The target was the bacterial ribosomal silencing factor RsfS: MTNLATKNSDNLREIILEGLSDGKASDLKVFEVRDLTTIADYMVIATGTSTRQVKALSQRVSTLVKDAGYLVHGIEGEIGYEWVLVDVGDVLVHIMHPDTRAFYQLERLWESHVGT

The starting binder was an antibody Fv: VH: DVQLQESGPSLVKPSQTLSLTCSVTGDPDSVILISWIRKFPGNRLEYMGYVFVYGSANYNPSLKSRISITRDTSKNQYYLDLNSVTTEDTATYYCANDVPIYWGQGTLVTVSA VL: DIVLTQSPATLSVTPGNSVSLSCRASQSVGSRFHWYQQKSHESPRLLIKYASELVSGIPSRFRGRGRGTRFRLSINSVETEDFGMYFCQQGYNGTFTFGGGTKLEIK

In silico complex, binder last:
């Protein structure tokens, strides 16, 4: 088994985290969810401090993953930009306004199981 | 333990919308997401899509123009709507949670004039 | 689209003998490859997740192996309750497809 043959969700995760960090996302959280669901390996939750930043972050992630050769399978929440889900297959990216993140507390769903 | 039960019409006419309900009992708070899968005559399975308990959904691209998967967590119910059905949509429809993966019993839906 | 091709379509076996079922993917599917069983008049159930991880409660006579594009499900010493349909499924990169199935039947 070679490193090239194991190109995987870890590389995708790193591209996404770097993009979110470069876009000044706050409160970045990563959960390994492979044992909790079969639809993804990682759940990434990030905060944009305004709906404008949420939109910018979602567009940045989408562009970066496409440029790296990954398929974006779906983007949800592009109407109000209070909560955008970018589905990149092995990694699901939630980009949320602070009020929305505080209200839903998505990370509690994942924190009862070992992750990041 | 989680139990899943599909319900809805067994017969739908072409061009109508197929609407099914998945009711979750036993331990509904353990559900992270619900998937819909269908089995055609001849035993071919097709993954239709899923919805997270918090409402985000994703769909098979071949169905995306006519499918909607939603939920009502106050009722512990998850819904499948498939618009503009044809006889090729005749199948047994299943809902399933993900981990642990359990499937409902399935409900046969026939699309016929 | 990722196509999963299962072979054989039908496999006849006498209880007590061992069998192996094959599934080939049209491209590499990473680690997101799973095996399901569906017995007559039952819902599908997951046997093997991530190519080789036996699901809790599934008998140890079931084994999965493979990587990349070639995967196999082995049943060591088939029992009468094992007859039915077997499906492979992949979930690579957010796509989800099933193989066409292998029917395991009594010889």
């Amino acid at each position: 088994m070679t490193n090239l043959a194991t190109k995987n969700s870890d590389n995708l995760r790193e591209i996404i985290l770097e993009g979110l960090s470069d876009g000044k996302a706050s409160d970045l959280k990563v959960f390994e969810v492979r044992d909790l669901t079969t639809i993804a390996d990682y759940m990434v939750i990030a905060t944009g401090t305004s709906t404008r930043q949420v939109k910018a972050l979602s567009q940045r992630v989408s562009t970066l993953v496409k440029d790296a050769g990954y398929l974006v399978h779906g983007i949800e929440g592009e109407i109000g930009y209070e909560w955008v889900l970018v589905d990149v297959g092995d990694v699901l990216v939630h980009i949320m306004h602070p009020d929305t993140r505080a209200f839903y507390q998505l990370e509690r769903l994942w924190e009862s199981h070992v992750g990041t | 333990d989680v139990q899943l039960q599909e319900s809805g019409p067994s017969l739908v006419k072409p061009s109508q919308t197929l609407s099914l309900t998945c009711s979750v009992t036993g331990d509904p708070d353990s559900v992270i997401l619900i998937s819909w899968i269908r089995k055609f005559p001849g035993n071919r399975l097709e993954y239709m899509g899923y919805v997270f308990v918090y409402g985000s959904a994703n769909y098979n691209p071949s169905l995306k123009s006519r499918i909607s998967i939603t939920r009502d967590t106050s009722k512990n119910q998850y819904y499948l709507d498939l618009n503009s059905v044809t006889t090729e949509d005749t199948a047994t429809y299943y809902c399933a949670n993900d981990v642990p993966i359990y499937w409902g019993q399935g409900t046969l839906v026939t699309v016929s004039a | 689209d990722i196509v999963l091709t299962q072979s054989p379509a039908t496999l006849s076996v006498t209880p007590g003998n061992s069998v192996s079922l094959s599934c080939r993917a049209s491209q590499s599917v990473g680690s997101r490859f799973h095996w399901y069983q569906q017995k007559s008049h039952e819902s599908p159930r997951l046997l093997i997740k991530y190519a080789s991880e036996l699901v809790s409660g599934i008998p140890s006579r079931f084994r999965g192996r493979g990587r990349g594009t070639r995967f196999r499900l082995s049943i060591n010493s088939v029992e009468t309750e094992d007859f039915g349909m077997y499906f492979c499924q992949q979930g690579y990169n957010g796509t989800f497809t099933f193989g066409g199935g292998t029917k395991l039947e009594i010889k």

HC and LC mark the binder's heavy and light chains, and unmarked residues belong to the target. Numbering runs sequentially along each chain. Every structure and binding effect here was computed, and none was measured.

The site centered on the target loop from R34 to D41. Beside it lay a largely hydrophobic patch, including M43, W83, L92, L106, L109 and W110, which faced the heavy chain. The acidic D87 and D90 sat nearby.

## Trial 1: LC R32F

LC R32, in CDR-L1, formed salt bridges with D41 and D90 and hydrogen bonds to the backbone of T38 and A40. LC R32F was flagged as a possible affinity loss. The variant had no reliable pose, so its contacts were unknown, but phenylalanine offers neither charge nor hydrogen bonds to those partners.

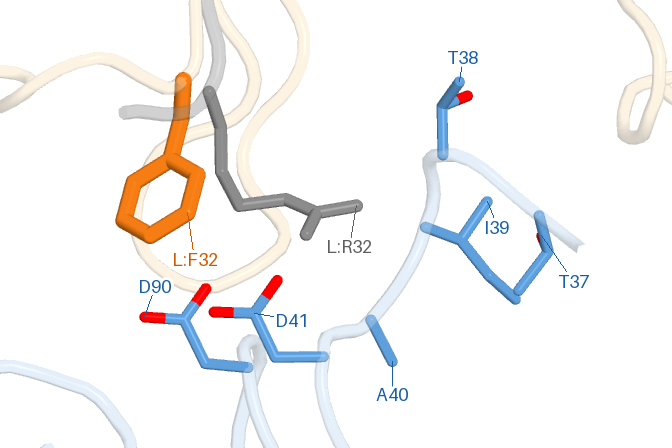
LC R32F overlaid on the earlier pose near T38, A40, D41 and D90, with the old side chain gray, the new one orange and target residues blue. The close-ups each come from a single predicted structure, whose polar contacts are dashed; the description keeps to bonds found in a majority of the models.

## Trial 2: HC D98Q

HC D98, in CDR-H3, hydrogen-bonded to T37 and T38. With glutamine in place, the binder was predicted to outperform the starting design, and it became the current lead. HC Q98 bonded to both threonines through its backbone, and HC V99 gained a backbone bond to T38 while losing some packing. Shedding a negative charge beside an acidic loop may have helped.

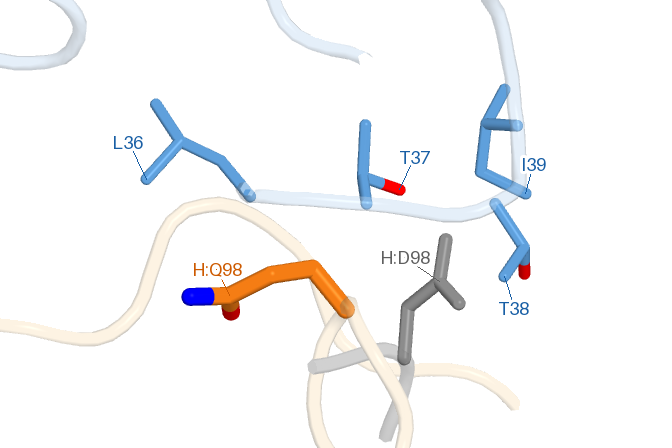
HC D98Q beside L36, T37, T38 and I39.

## Trial 3: HC I32G

HC I32, in CDR-H1, rested against L109 and W110. Making it glycine lowered predicted binding, so the replacement was dropped. HC G32 only grazed L109, probably leaving this greasy helix surface poorly covered.

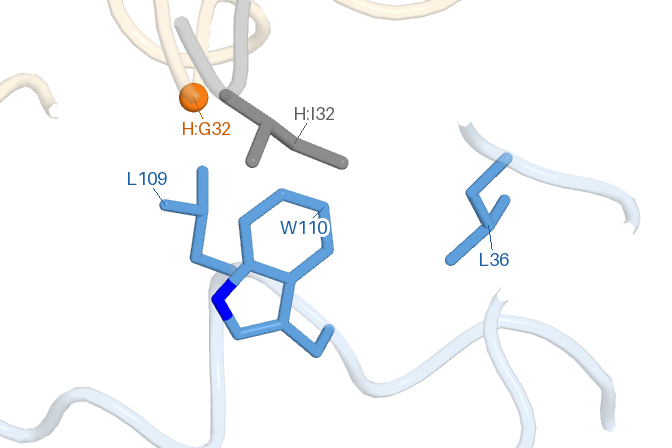
HC I32G near L36, L109 and W110.

## Trial 4: LC R32K

In the current lead, LC R32 paired with D41 and D90 and bonded to the backbone of T38 and I39. Scoring LC R32K suggested better binding, and it was carried forward. Lysine kept the salt bridges and touched A5, though it lost the backbone bonds and sat near the positive R34. The charge seemed to matter more than those bonds, but the contacts did not clearly explain the gain.

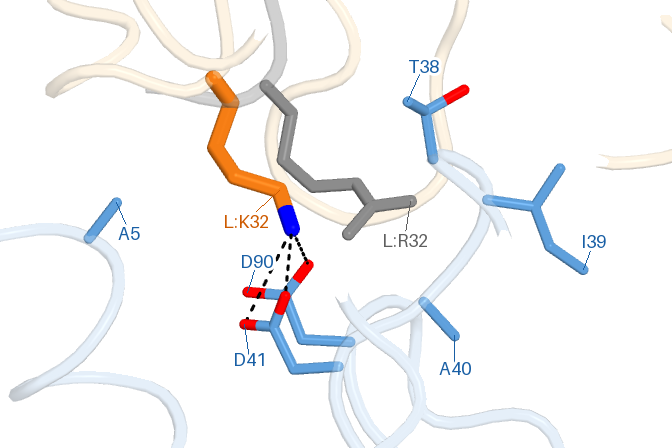
LC R32K among A5, T38, I39, D41 and D90.

## Trial 5: LC G94Q

LC G94, in CDR-L3, lightly brushed H73, G89 and D90. Glutamine raised a flag for a possible affinity loss and was set aside. It bonded to the backbone of I39 and G89 and leaned on H73 and D87, but neighboring LC N93 lost its backbone bond to H73. The loop may have needed glycine's small size or flexibility.

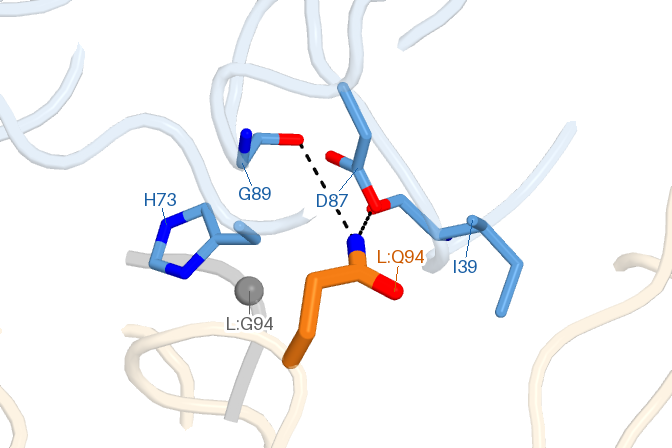
LC G94Q near I39, H73, D87 and G89.

## Trial 6: HC N58V

HC N58, in CDR-H2, hydrogen-bonded to D87. With valine there, the binder roughly matched the current lead in predicted binding, and asparagine stayed. HC V58 made only faint contact with L85 and D87, suggesting that the hydrogen bond had contributed little.

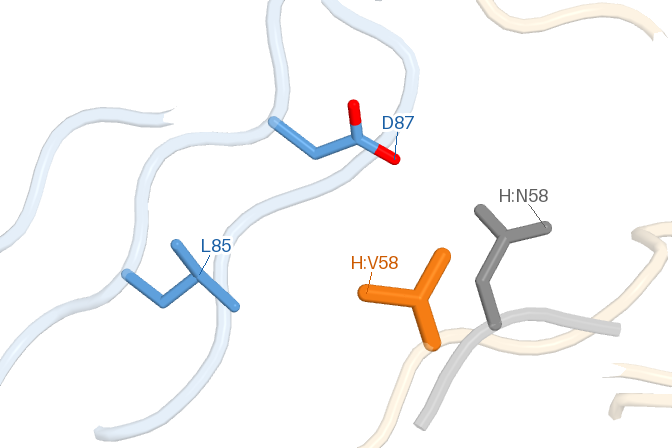
HC N58V beside L85 and D87.

## Trial 7: HC I32A

In the current lead, HC I32 lay against L36, L109, W110 and H113. When it became alanine, predicted binding went down, and isoleucine was retained. Alanine still reached L109 and W110, but not L36 or H113. As with glycine, the likely problem was too little hydrophobic bulk.

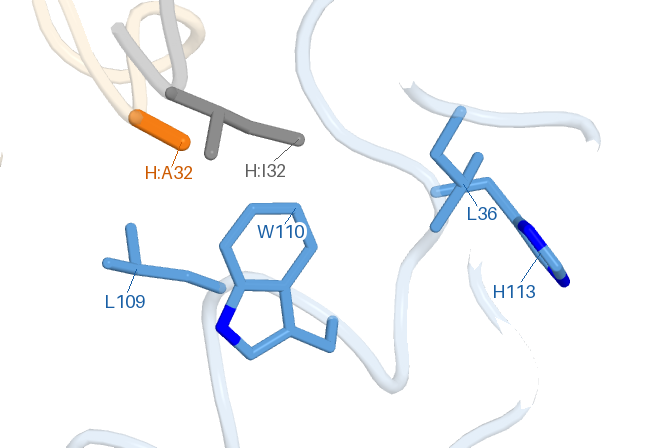
HC I32A with L36, L109, W110 and H113.

## Trial 8: HC Y54R

HC Y54, in CDR-H2, nestled among W83, H94, L106 and L109 and hydrogen-bonded to H94. Scoring HC Y54R suggested much poorer binding, and it was dropped. Arginine kept the hydrophobic neighbors and bonded to the Y104 backbone, but lost H94. A charged chain was probably a poor substitute for an aromatic ring in this mostly nonpolar pocket.

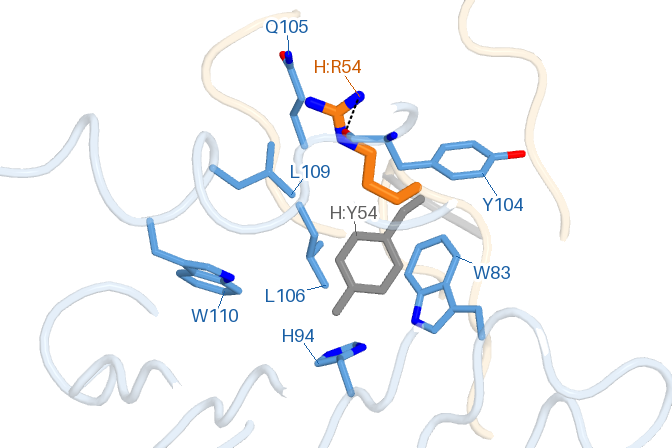
HC Y54R among W83, H94, Y104, L106 and L109.

## Trial 9: LC S31D

LC S31, in CDR-L1, hydrogen-bonded to N3. LC S31D was flagged as a possible affinity gain and joined the current lead. Aspartate formed a salt bridge with R34, and LC K32 settled against D41. The new acid plausibly helped by offsetting the charge of R34, which had been close to that lysine.

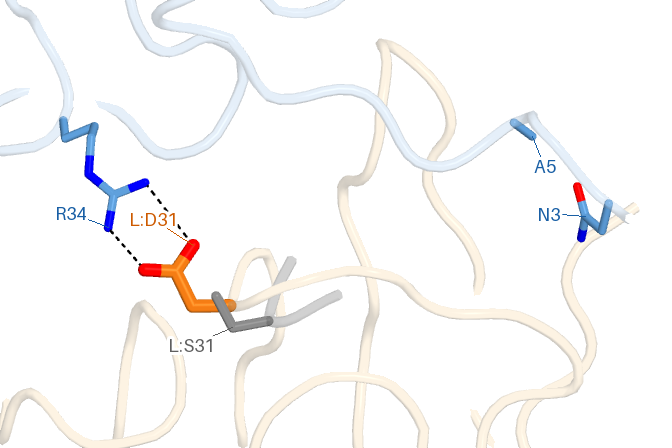
LC S31D near N3, A5 and R34.

## Trial 10: LC V55E

LC V55, in CDR-L2, had no lasting contact with the target. With glutamate in place, the binder was predicted to fall far behind the current lead, which stood. Glutamate made no steady contact either, so direct contacts did not explain the loss. Hydrogen bonds from HC S56 to E76 and LC N93 to D90 disappeared, hinting at an indirect shift.

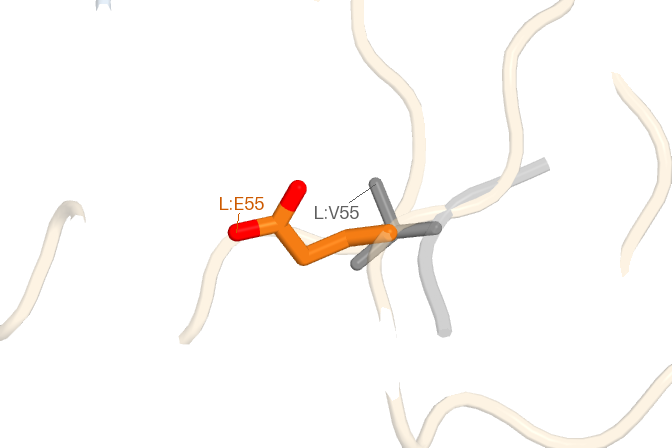
LC V55E, with no target residue close enough to draw.

## Trial 11: LC Y50R

LC Y50, in CDR-L2, lay against R34 and T38 and bonded to the T37 backbone. Switching to arginine sent predicted binding sharply down, so tyrosine stayed. Arginine gained a salt bridge with D35 and a bond to the R34 backbone, but gave up T37 and T38. Losing the ring's fit and adding positive charge beside R34 probably outweighed those gains.

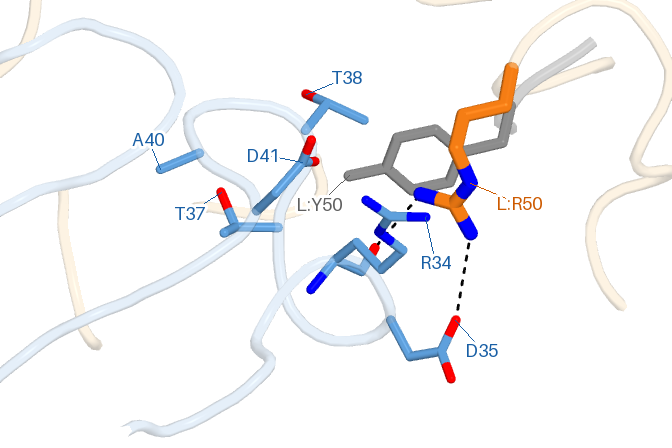
LC Y50R beside R34, D35, T37 and T38.

## Trial 12: HC P100M

HC P100, in CDR-H3, only skimmed T38. Scoring HC P100M pointed to much poorer binding, and it was discarded. Methionine touched T38 just as lightly, while the backbone bond to T38 moved from HC V99 to HC Q98. Proline's rigidity may have been holding the loop in a useful shape.

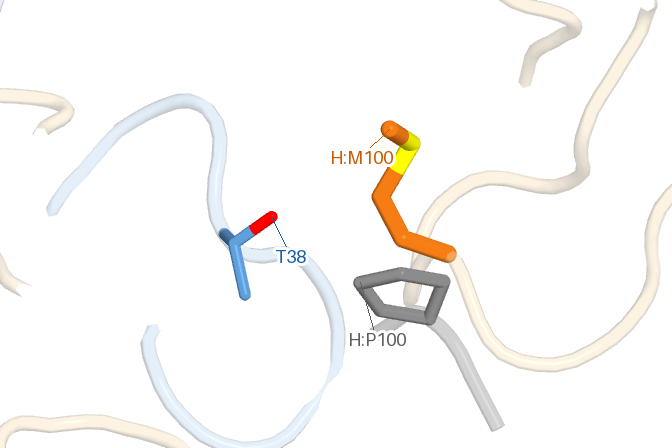
HC P100M next to T38.

## Trial 13: LC G94R

LC G94 still sat in light contact with H73, G89 and D90. Arginine drew a flag for a possible affinity loss and was not kept. It formed a salt bridge with D87 and bonded to the backbone of I39 and G89, while LC N93 lost its backbone bond to D90. Like glutamine, it added contacts but apparently disturbed its neighbor.

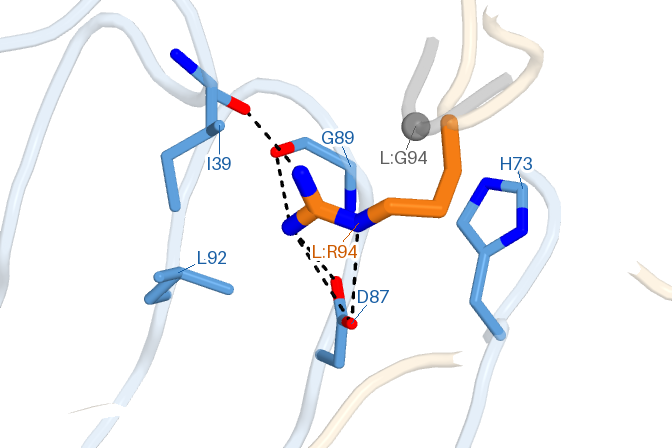
LC G94R near I39, H73, D87 and G89.

## Trial 14: LC K32E

LC K32 formed salt bridges with D41 and D90. With glutamate in place, the binder was predicted to underperform the current lead by a wide margin, and lysine stayed. No dependable pose emerged. Repulsion from the aspartates was the likely cause, consistent with arginine and lysine both faring better than phenylalanine.

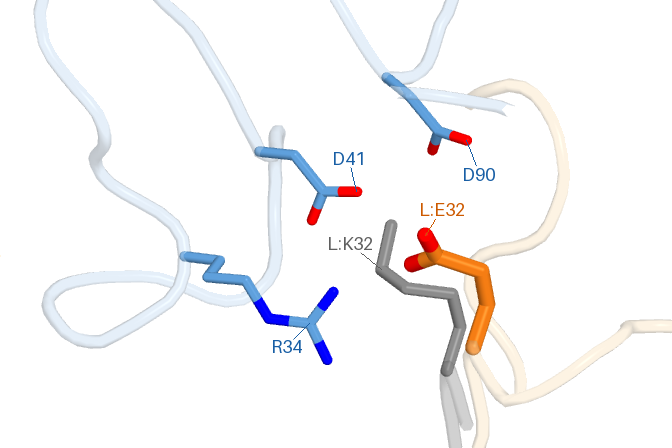
LC K32E near R34, D41 and D90.

## Trial 15: HC Y50W

HC Y50, in CDR-H2, leaned on I39. When it became tryptophan, predicted binding stayed about level, and the current lead was unchanged. The larger ring also reached L92, but HC F52 traded M43 and L92 for other partners, and HC Y54 lost its bond to H94. Gains and losses seemed to cancel.

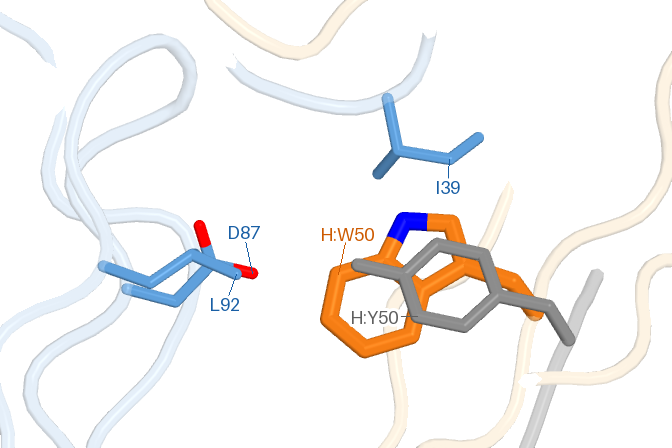
HC Y50W with I39, D87 and L92.

## Trial 16: HC Q98D

HC Q98 bonded to T37 through its backbone, and this replacement restored the original aspartate. Scoring it suggested far poorer binding, so glutamine remained. Aspartate bonded to T37 and the T38 backbone, but HC F52 lost W110 and HC V53 lost L109. Swaps in both directions thus favored the neutral side chain, perhaps because burying an acid here was costly.

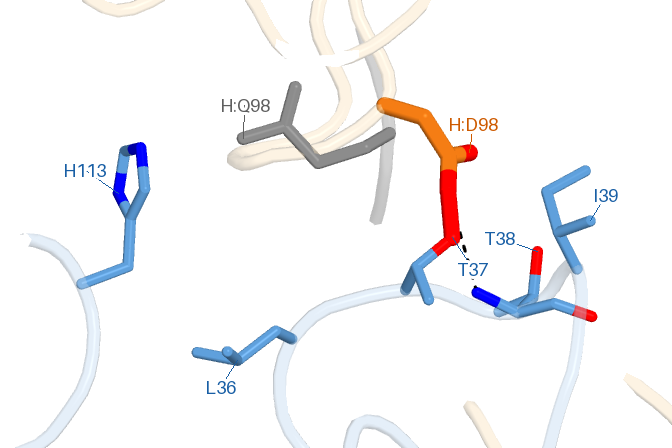
HC Q98D beside L36, T37, T38 and I39.

## Trial 17: LC Q27M

LC Q27, in CDR-L1, made no persistent target contact. Methionine was flagged as likely neutral for affinity and was not adopted. It also stayed clear of the target, as would be expected for a position outside the interface.

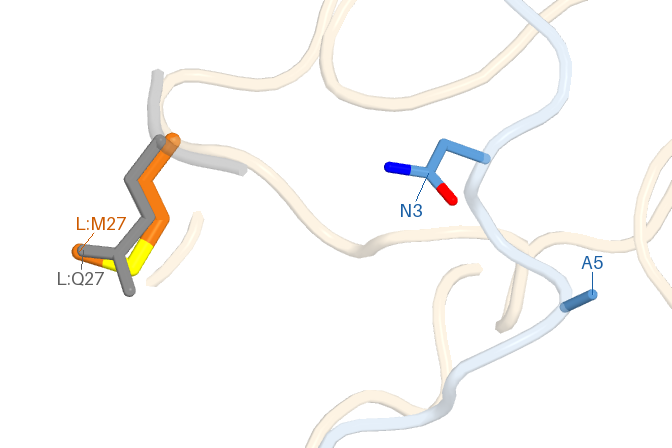
LC Q27M with N3 and A5.

## What the predictions favor

The best design carried HC D98Q, LC R32K and LC S31D. It had a confidently modelled interface and was predicted to bind far better than the start.

Its sequence was: VH: DVQLQESGPSLVKPSQTLSLTCSVTGDPDSVILISWIRKFPGNRLEYMGYVFVYGSANYNPSLKSRISITRDTSKNQYYLDLNSVTTEDTATYYCANQVPIYWGQGTLVTVSA VL: DIVLTQSPATLSVTPGNSVSLSCRASQSVGDKFHWYQQKSHESPRLLIKYASELVSGIPSRFRGRGRGTRFRLSINSVETEDFGMYFCQQGYNGTFTFGGGTKLEIK

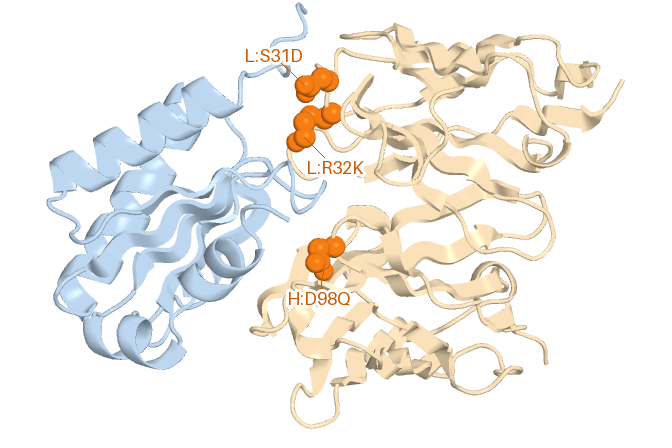
The final complex, with the target pale blue, the binder pale orange and the replaced side chains as orange spheres.

On the light chain, the predictions favored precisely placed charges: a positive side chain at LC 32, best as lysine, for D41 and D90, and aspartate at LC 31 for R34. Along T37 and T38, they favored tyrosine at LC 50 and neutral glutamine at HC 98.

The hydrophobic patch called for bulk at HC 32 and tyrosine at HC 54. HC F52, which was never varied, covered I39, M43, L92 and W110. HC 50 accepted either tyrosine or tryptophan against I39, while HC 58 and LC 27 tolerated the replacements tried.

The predictions argued against an acid at LC 32 or HC 98, arginine in place of the HC 54 or LC 50 rings, and shrinking HC 32. They also favored keeping LC G94, HC P100 and LC V55, despite their little or no target contact. Extra hydrogen bonds and salt bridges were not enough to improve predicted binding when the surrounding fit suffered.